Engineer: The target is a DUF1844 domain-containing protein from a Myxococcales bacterium: MTDQSKTKKSEGSSIDFSGFVLSLAQSAAIDLGDAPHKDTGKVERDLPQAKQTIDILHLLRAKTQGNLDGDETRLLDGLLYQLQISFVEAQQLKK

The starting nanobody is: QVQLVESGGGSVQAGGSLRLSCAASGNTSRIYTMGWFRQGPGKEREGVASILLGFDYTYYTDSVKGRFTISQDNAKNTIYLQMNSLKPEDTAMYFCAGSRFFNYPLISESDAAYWGRGTQVTVSS

Co-folded model of the target and the binder:
């Protein structure tokens, strides 16, 4: 029996909640200009889209209240925190 | 503008332990994931372990699970790889890598924006 004490020792199915929120966070980071688009290699900001993706992550946080394990909770909360900081920095670059 | 410097490699007999370090310097504010790759003799470079910086969120390739532990010291901009119960097949050049992506499970080679020069690990029978 595999011990799933939230240490991320093995992958679950082809997608799990952590992988899902990380893919969303990556999309937001690309739209914030923190990373290049993988298909073009170019850094292109789209702040409205980044905001929408961050809002989706907030919605997920709200809808999953009480249903996440400790690792999942720390991940989602940490990603939201980092992405908000990056969003503020990206807004300042417009100036 | 980012430099990754590995240390801690060396020679050890099978069953032994080594601890690798990778210190990051320069403009590291957009490195979201760091990890270790290795390249054994005649083999392609493969991902070994990854960690999301600022989190205790880690992933390991199957061949090292239970034996290797990746960790971080954010105050020092450094990650570590504790390698226990070493086997001859762990012999490889070990590379530190940094990614501007939130990588999970492992950093893919194409996502690694920054690389160290590598540190040799040799495990003898």
């Amino acid at each position: 029996m595999t011990d799933q004490s939230k240490t991320k020792k093995s992958e679950g199915s082809s997608i799990d909640f952590s992988g899902f929120v990380l893919s969303l966070a990556q999309s937001a980071a690309i739209d914030l200009g923190d990373a290049p688009h993988k298909d073009t290699g170019k850094v292109e900001r789209d702040l409205p889209q980044a905001k929408q993706t961050i809002d989706i992550l907030h919605l997920l946080r709200a809808k999953t209240q009480g249903n996440l394990d400790g690792d999942e909770t720390r991940l989602l909360d940490g990603l939201l925190y980092q992405l908000q900081i990056s969003f503020v920095e990206a807004q300042q670059l417009k100036k | 503008q980012v430099q990754l410097v590995e240390s801690g490699g060396g020679s050890v007999q099978a069953g032994g332990s080594l601890r690798l370090s990778c210190a990051a310097s320069g403009n590291t504010s957009r490195i979201y994931t760091m990890g270790w790759f290795r390249q054994g003799p005649g083999k392609e470079r493969e991902g070994v372990a990854s960690i999301l910086l600022g989190f205790d969120y880690t992933y390991y390739t199957d061949s090292v699970k239970g034996r290797f532990t990746i960790s971080q010291d954010n105050a020092k901009n450094t990650i570590y790889l504790q390698m226990n119960s070493l086997k001859p097949e762990d012999t490889a050049m070990y590379f530190c890598a940094g990614s501007r992506f939130f990588n999970y499970p492992l950093i893919s080679e194409s996502d690694a924006a920054y690389w160290g020069r590598g540190t040799q690990v040799t495990v003898s029978s």

How does it sit?

Analyst: All structures and binding effects here come from computation rather than measurement. Numbering is sequential along each chain. In CDR1, R30 and Y32 meet target D34, with R30 also reaching E89. In CDR2, L52, F55 and Y57 lie against target helices around L22 and L75. CDR3's F102 and Y104 join them, while R100, F101 and D111 engage the target's D34–K38 loop.

Engineer: With that as the template, what does L52V+F55L+Y104M do?

Analyst: Predicted affinity is lower. L55 keeps the phenylalanine's contacts, but the shorter V52 loses target L22 and M104 loses G19, suggesting looser coverage of that helix.

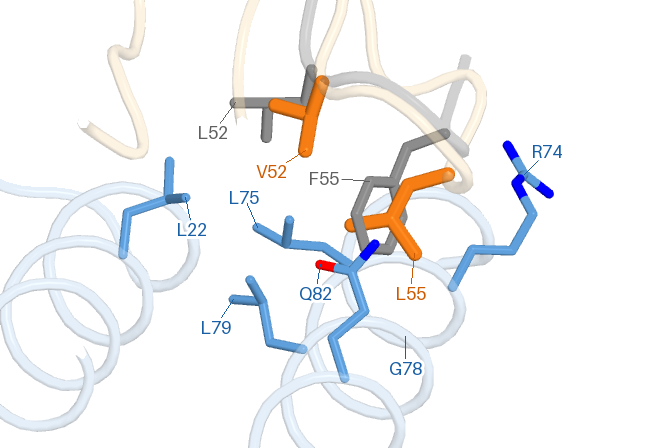
F55L and L52V near target L22, L75 and L79, with old side chains gray, new ones orange and target residues blue. Here and below, any dashes link polar atoms that lie close in one sampled model; the text goes by what most predictions agree on, which may be fewer bonds.

Engineer: And T58Y+R100L+F101P?

Analyst: It comes out behind in the prediction. The pose shifts, and although Y58 reaches target K8, L100 cannot make arginine's hydrogen bond to the D34 backbone. P101 touches only D34, where phenylalanine spanned Q26, I30 and the loop.

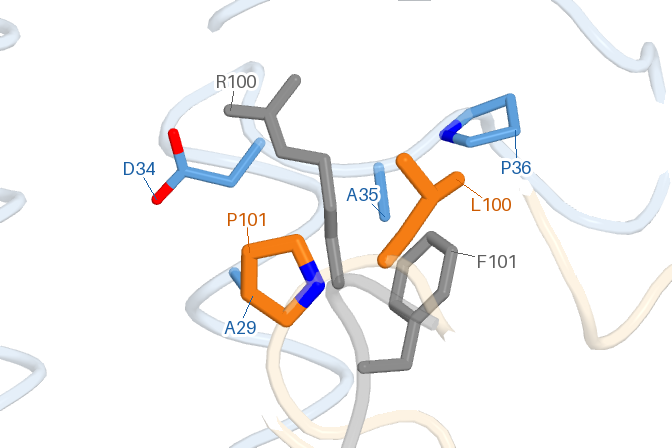
F101P and R100L near target D34, A35 and P36, with the old binder overlaid on the new pose.

Engineer: What about Y32I+Y104L?

Analyst: This variant is far less likely to bind, by the model, and has no reliable placement. Losing Y32's hydrogen bond to target D34 and Y104's ring against G19 and L22 may be why.

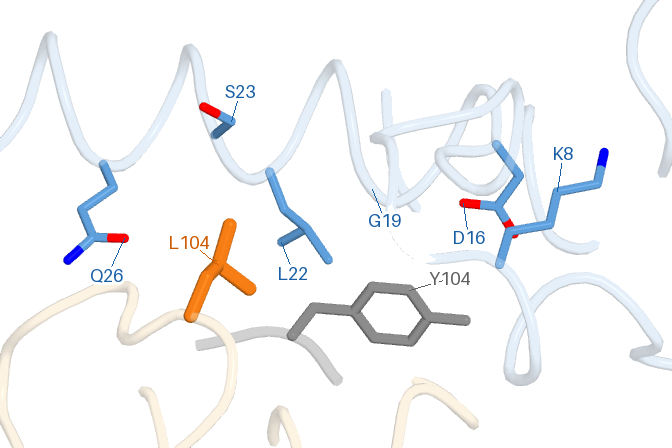
Y104L near target D16, G19 and L22.

Engineer: How does R100F+F101V+Y104F fare?

Analyst: Predicted affinity is much lower. No dependable pose emerges, but replacing R100's hydrogen-bonding group and F101's broad ring plausibly loosens the hold on the target loop.

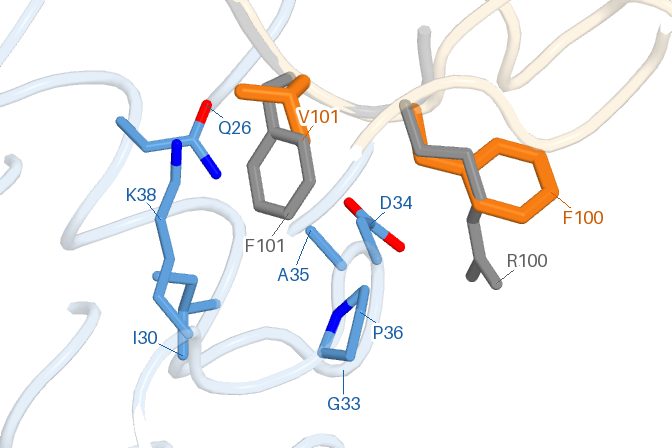
F101V and R100F near target D34, P36 and K38.

Engineer: What happens with F101Y+F102Y?

Analyst: The pair is expected to enhance affinity and enters the template. Y101 retains the ring's contacts and adds a hydrogen bond to the target's P36 backbone, while Y102 adds L22 to A25 and L79. Either mutation could be responsible.

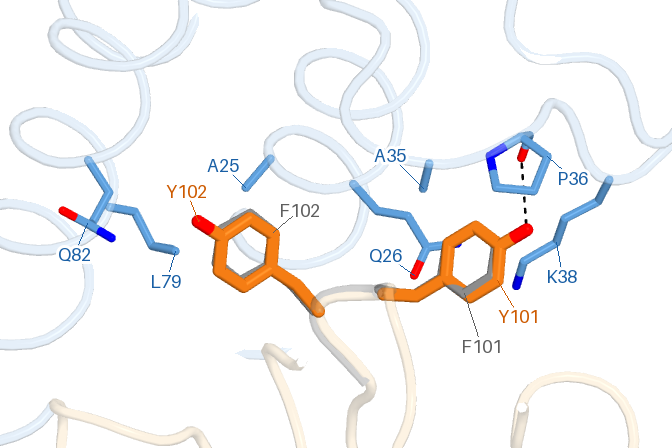
F101Y and F102Y near target A25, P36 and L79.

Engineer: And Y57W+Y101P+D111Y?

Analyst: It falls far behind in the prediction, without a trustworthy pose. Likely costs are Y57's hydrogen bond to target S18, Y101's fit against the loop and D111's salt bridge with K38.

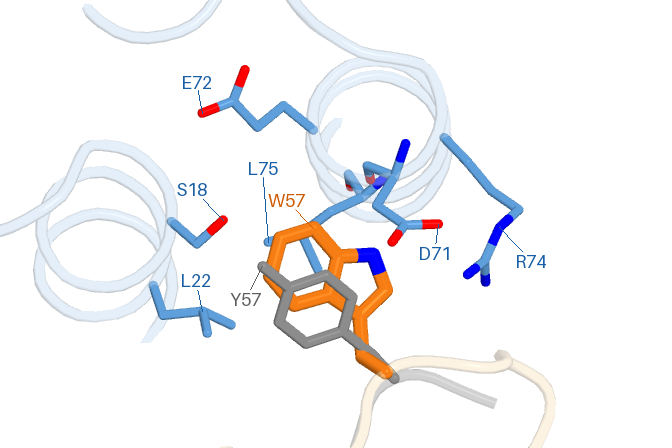
Y57W near target S18, D71 and L75, with the variant overlaid on the earlier pose.

Engineer: What does Y57N+R100S+Y101F give?

Analyst: Lower predicted affinity. The smaller N57 and S100 only graze the target, giving up hydrogen bonds to S18 and D34. F101 lacks the hydroxyl to bond with P36 and also loses I30.

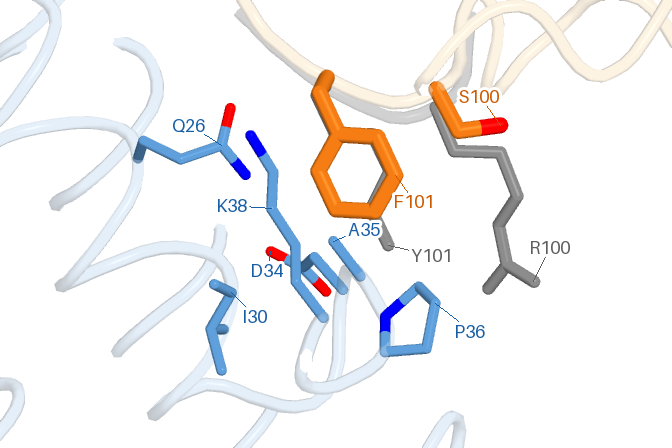
Y101F and R100S near target I30, D34 and P36.

Engineer: How about R30K?

Analyst: It comes out ahead in the prediction and becomes the template. In the preceding template, R30 forms a salt bridge only with target D34, whereas K30 bridges both D34 and E89. The charge is unchanged, so lysine probably positions it better between these acids.

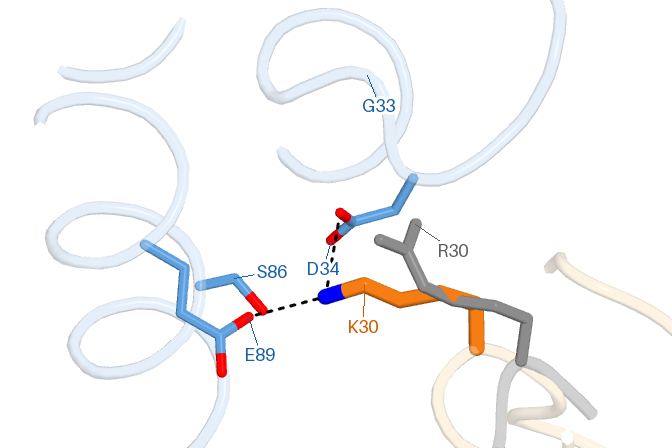
R30K near target D34 and E89.

Engineer: And K30H+N103Q?

Analyst: That is expected to reduce affinity sharply. H30 still touches target D34, but histidine is mostly neutral and the salt bridges vanish. Binder residue 103 makes only glancing contact before and after, so lost charge is the likelier cause, though it is not isolated.

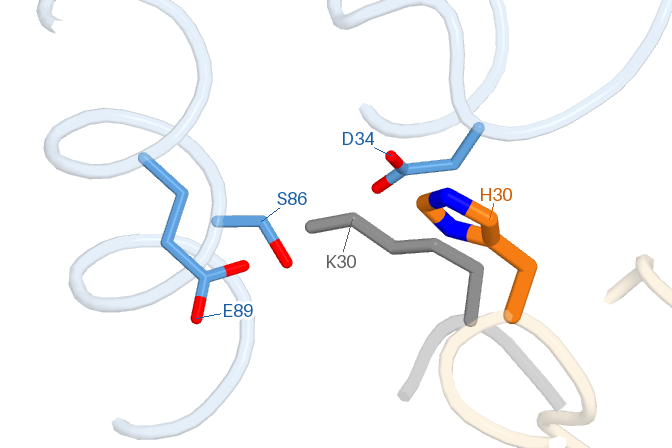
K30H near target D34, S86 and E89.

Engineer: What about K30A+Y101F+Y102F?

Analyst: By the model, binding is far less likely. A30 loses target D34 and E89. Removing the hydroxyls costs Y101's hydrogen bond to P36 and the one Y102 makes to Q82 in this template. Binder R100 also leaves the loop, and F102's new backbone bond to Q26 apparently cannot compensate.

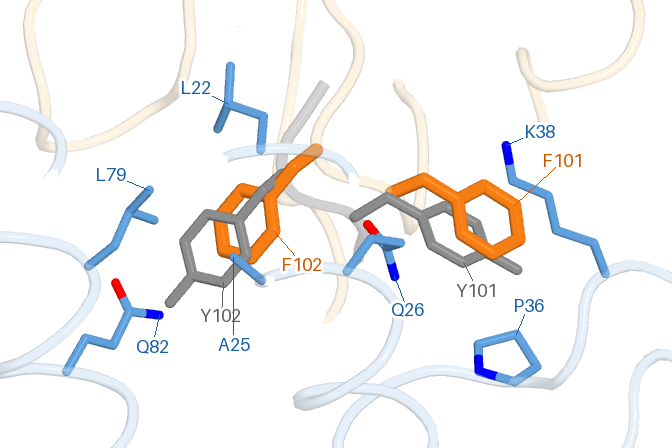
Y102F and Y101F near target Q26, P36 and Q82.

Engineer: How does Y32Q+Y57R+Y104R compare?

Analyst: Predicted affinity is about the same, so the template stays. Q32 loses target D34, R57 keeps S18 and L75, and R104 gives up L22 but turns a hydrogen bond with D16 into a salt bridge. Gains and losses may cancel.

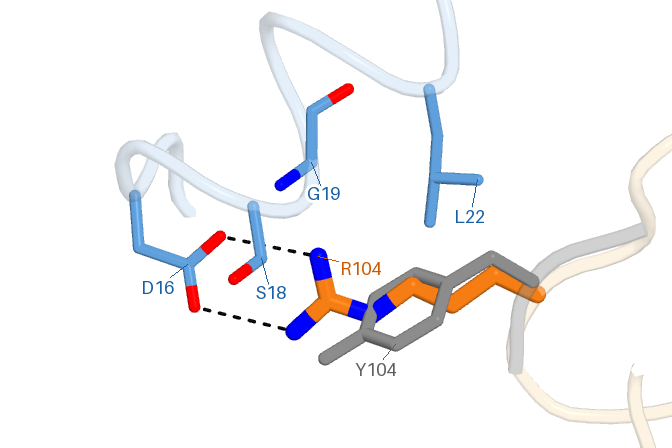
Y104R near target D16, G19 and L22.

Engineer: And R100A+Y104W+D111K?

Analyst: The prediction puts it far behind, with its placement uncertain. A100 cannot reproduce arginine's bond to target D34, K111 would face the like-charged K38, and W104 might crowd the helix at G19.

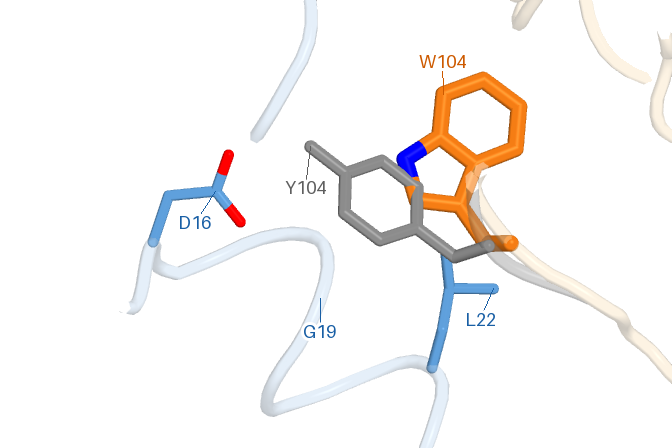
Y104W near target D16, G19 and L22, with the variant overlaid on the earlier pose.

Engineer: What does L53I+Y57S+D111E do?

Analyst: Predicted affinity is higher, and this becomes the template. The longer E111 keeps the salt bridge with target K38 and now also rests against it. S57 loses S18 and merely brushes L75, while neighbouring binder D56 gains a salt bridge with target R74, despite nearing the acidic D71. I53 skims Q82, as leucine did. Better charge pairing may explain the gain, but no mutation can be credited alone.

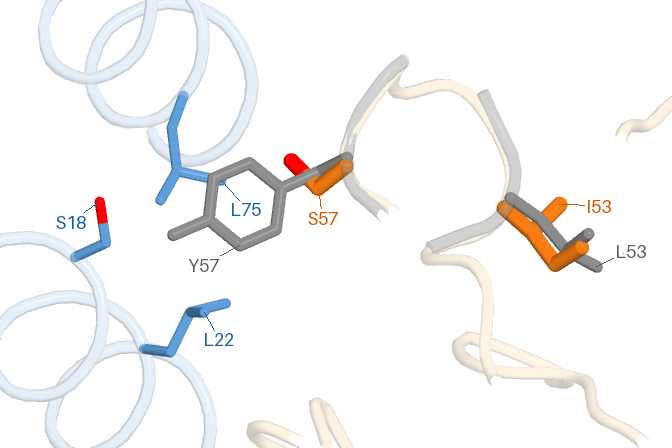
Y57S and L53I with target S18, L22 and L75.

Engineer: How about S57K+Y101D+Y104P?

Analyst: It is much less likely to bind, by the model, which finds no convincing pose. D101 removes the ring lying along the target loop, and P104 removes the one beside D16 and L22, perhaps also distorting CDR3.

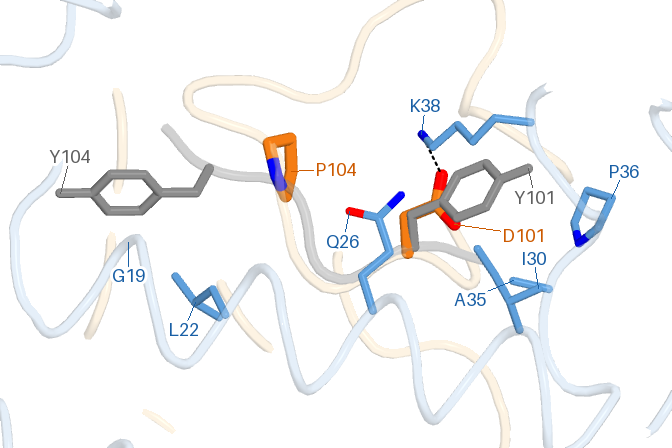
Y101D and Y104P near target L22, Q26 and P36.

Engineer: And L52V+Y59F+Y102V?

Analyst: A large reduction in affinity is expected, and the pose is unresolved. All the replaced residues border target L22, Y59 only lightly, so the smaller valines may leave that hydrophobic patch poorly covered.

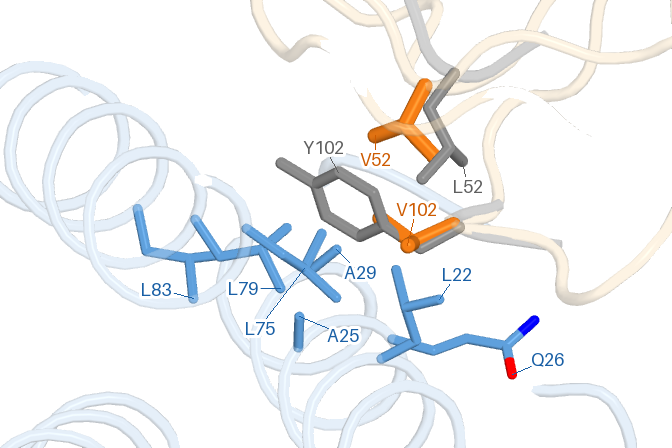
Y102V and L52V near target L22, A25 and L79.

Engineer: What happens with Y32W+Y102V?

Analyst: It comes out behind in the prediction. W32 keeps a hydrogen bond to target D34 and gains A29, Q82 and L83, but V102 loses A29, L79 and the Q82 bond. The binder shifts, and its K30 loses the salt bridges, which may outweigh tryptophan's added contact.

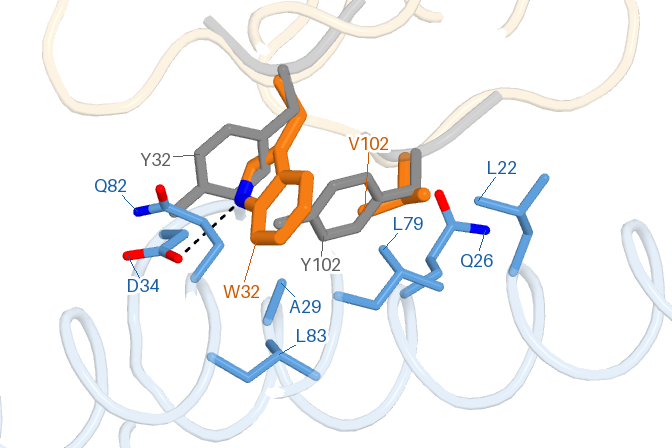
Y102V and Y32W near target D34, L79 and Q82.

Engineer: Which design is best overall?

Analyst: The one carrying R30K+L53I+Y57S+F101Y+F102Y+D111E, which has a confidently modelled interface and is far ahead of the start in the prediction: QVQLVESGGGSVQAGGSLRLSCAASGNTSKIYTMGWFRQGPGKEREGVASILIGFDSTYYTDSVKGRFTISQDNAKNTIYLQMNSLKPEDTAMYFCAGSRYYNYPLISESEAAYWGRGTQVTVSS

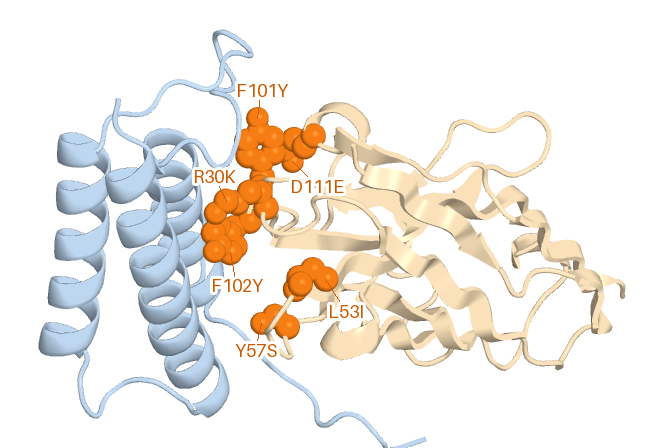
The final complex, with the target pale blue, the binder pale orange and side chains that differ from the start as orange spheres.

Engineer: So what does this target want from a binder?

Analyst: The predictions favor a hydrophobic centre with matched charges around it. Binder L52, F55, Y102 and Y104 cover the helical face around target L22 and L79, while R100 and Y101 hold the loop. Tyrosines suit 101 and 102, apparently by combining broad contact with hydrogen bonds to P36 and Q82. At the edges, binder K30 pairs with target D34 and E89, binder E111 with K38, and binder D56 with R74.

Binder position 57 can be small, and 32 and 104 accept polar replacements in one combination. Variants that neutralize 30, replace R100, remove the acid at 111 or strip the ring from 101 or 102 all have lower predicted affinity. Those changes look best avoided, though each comes with other mutations.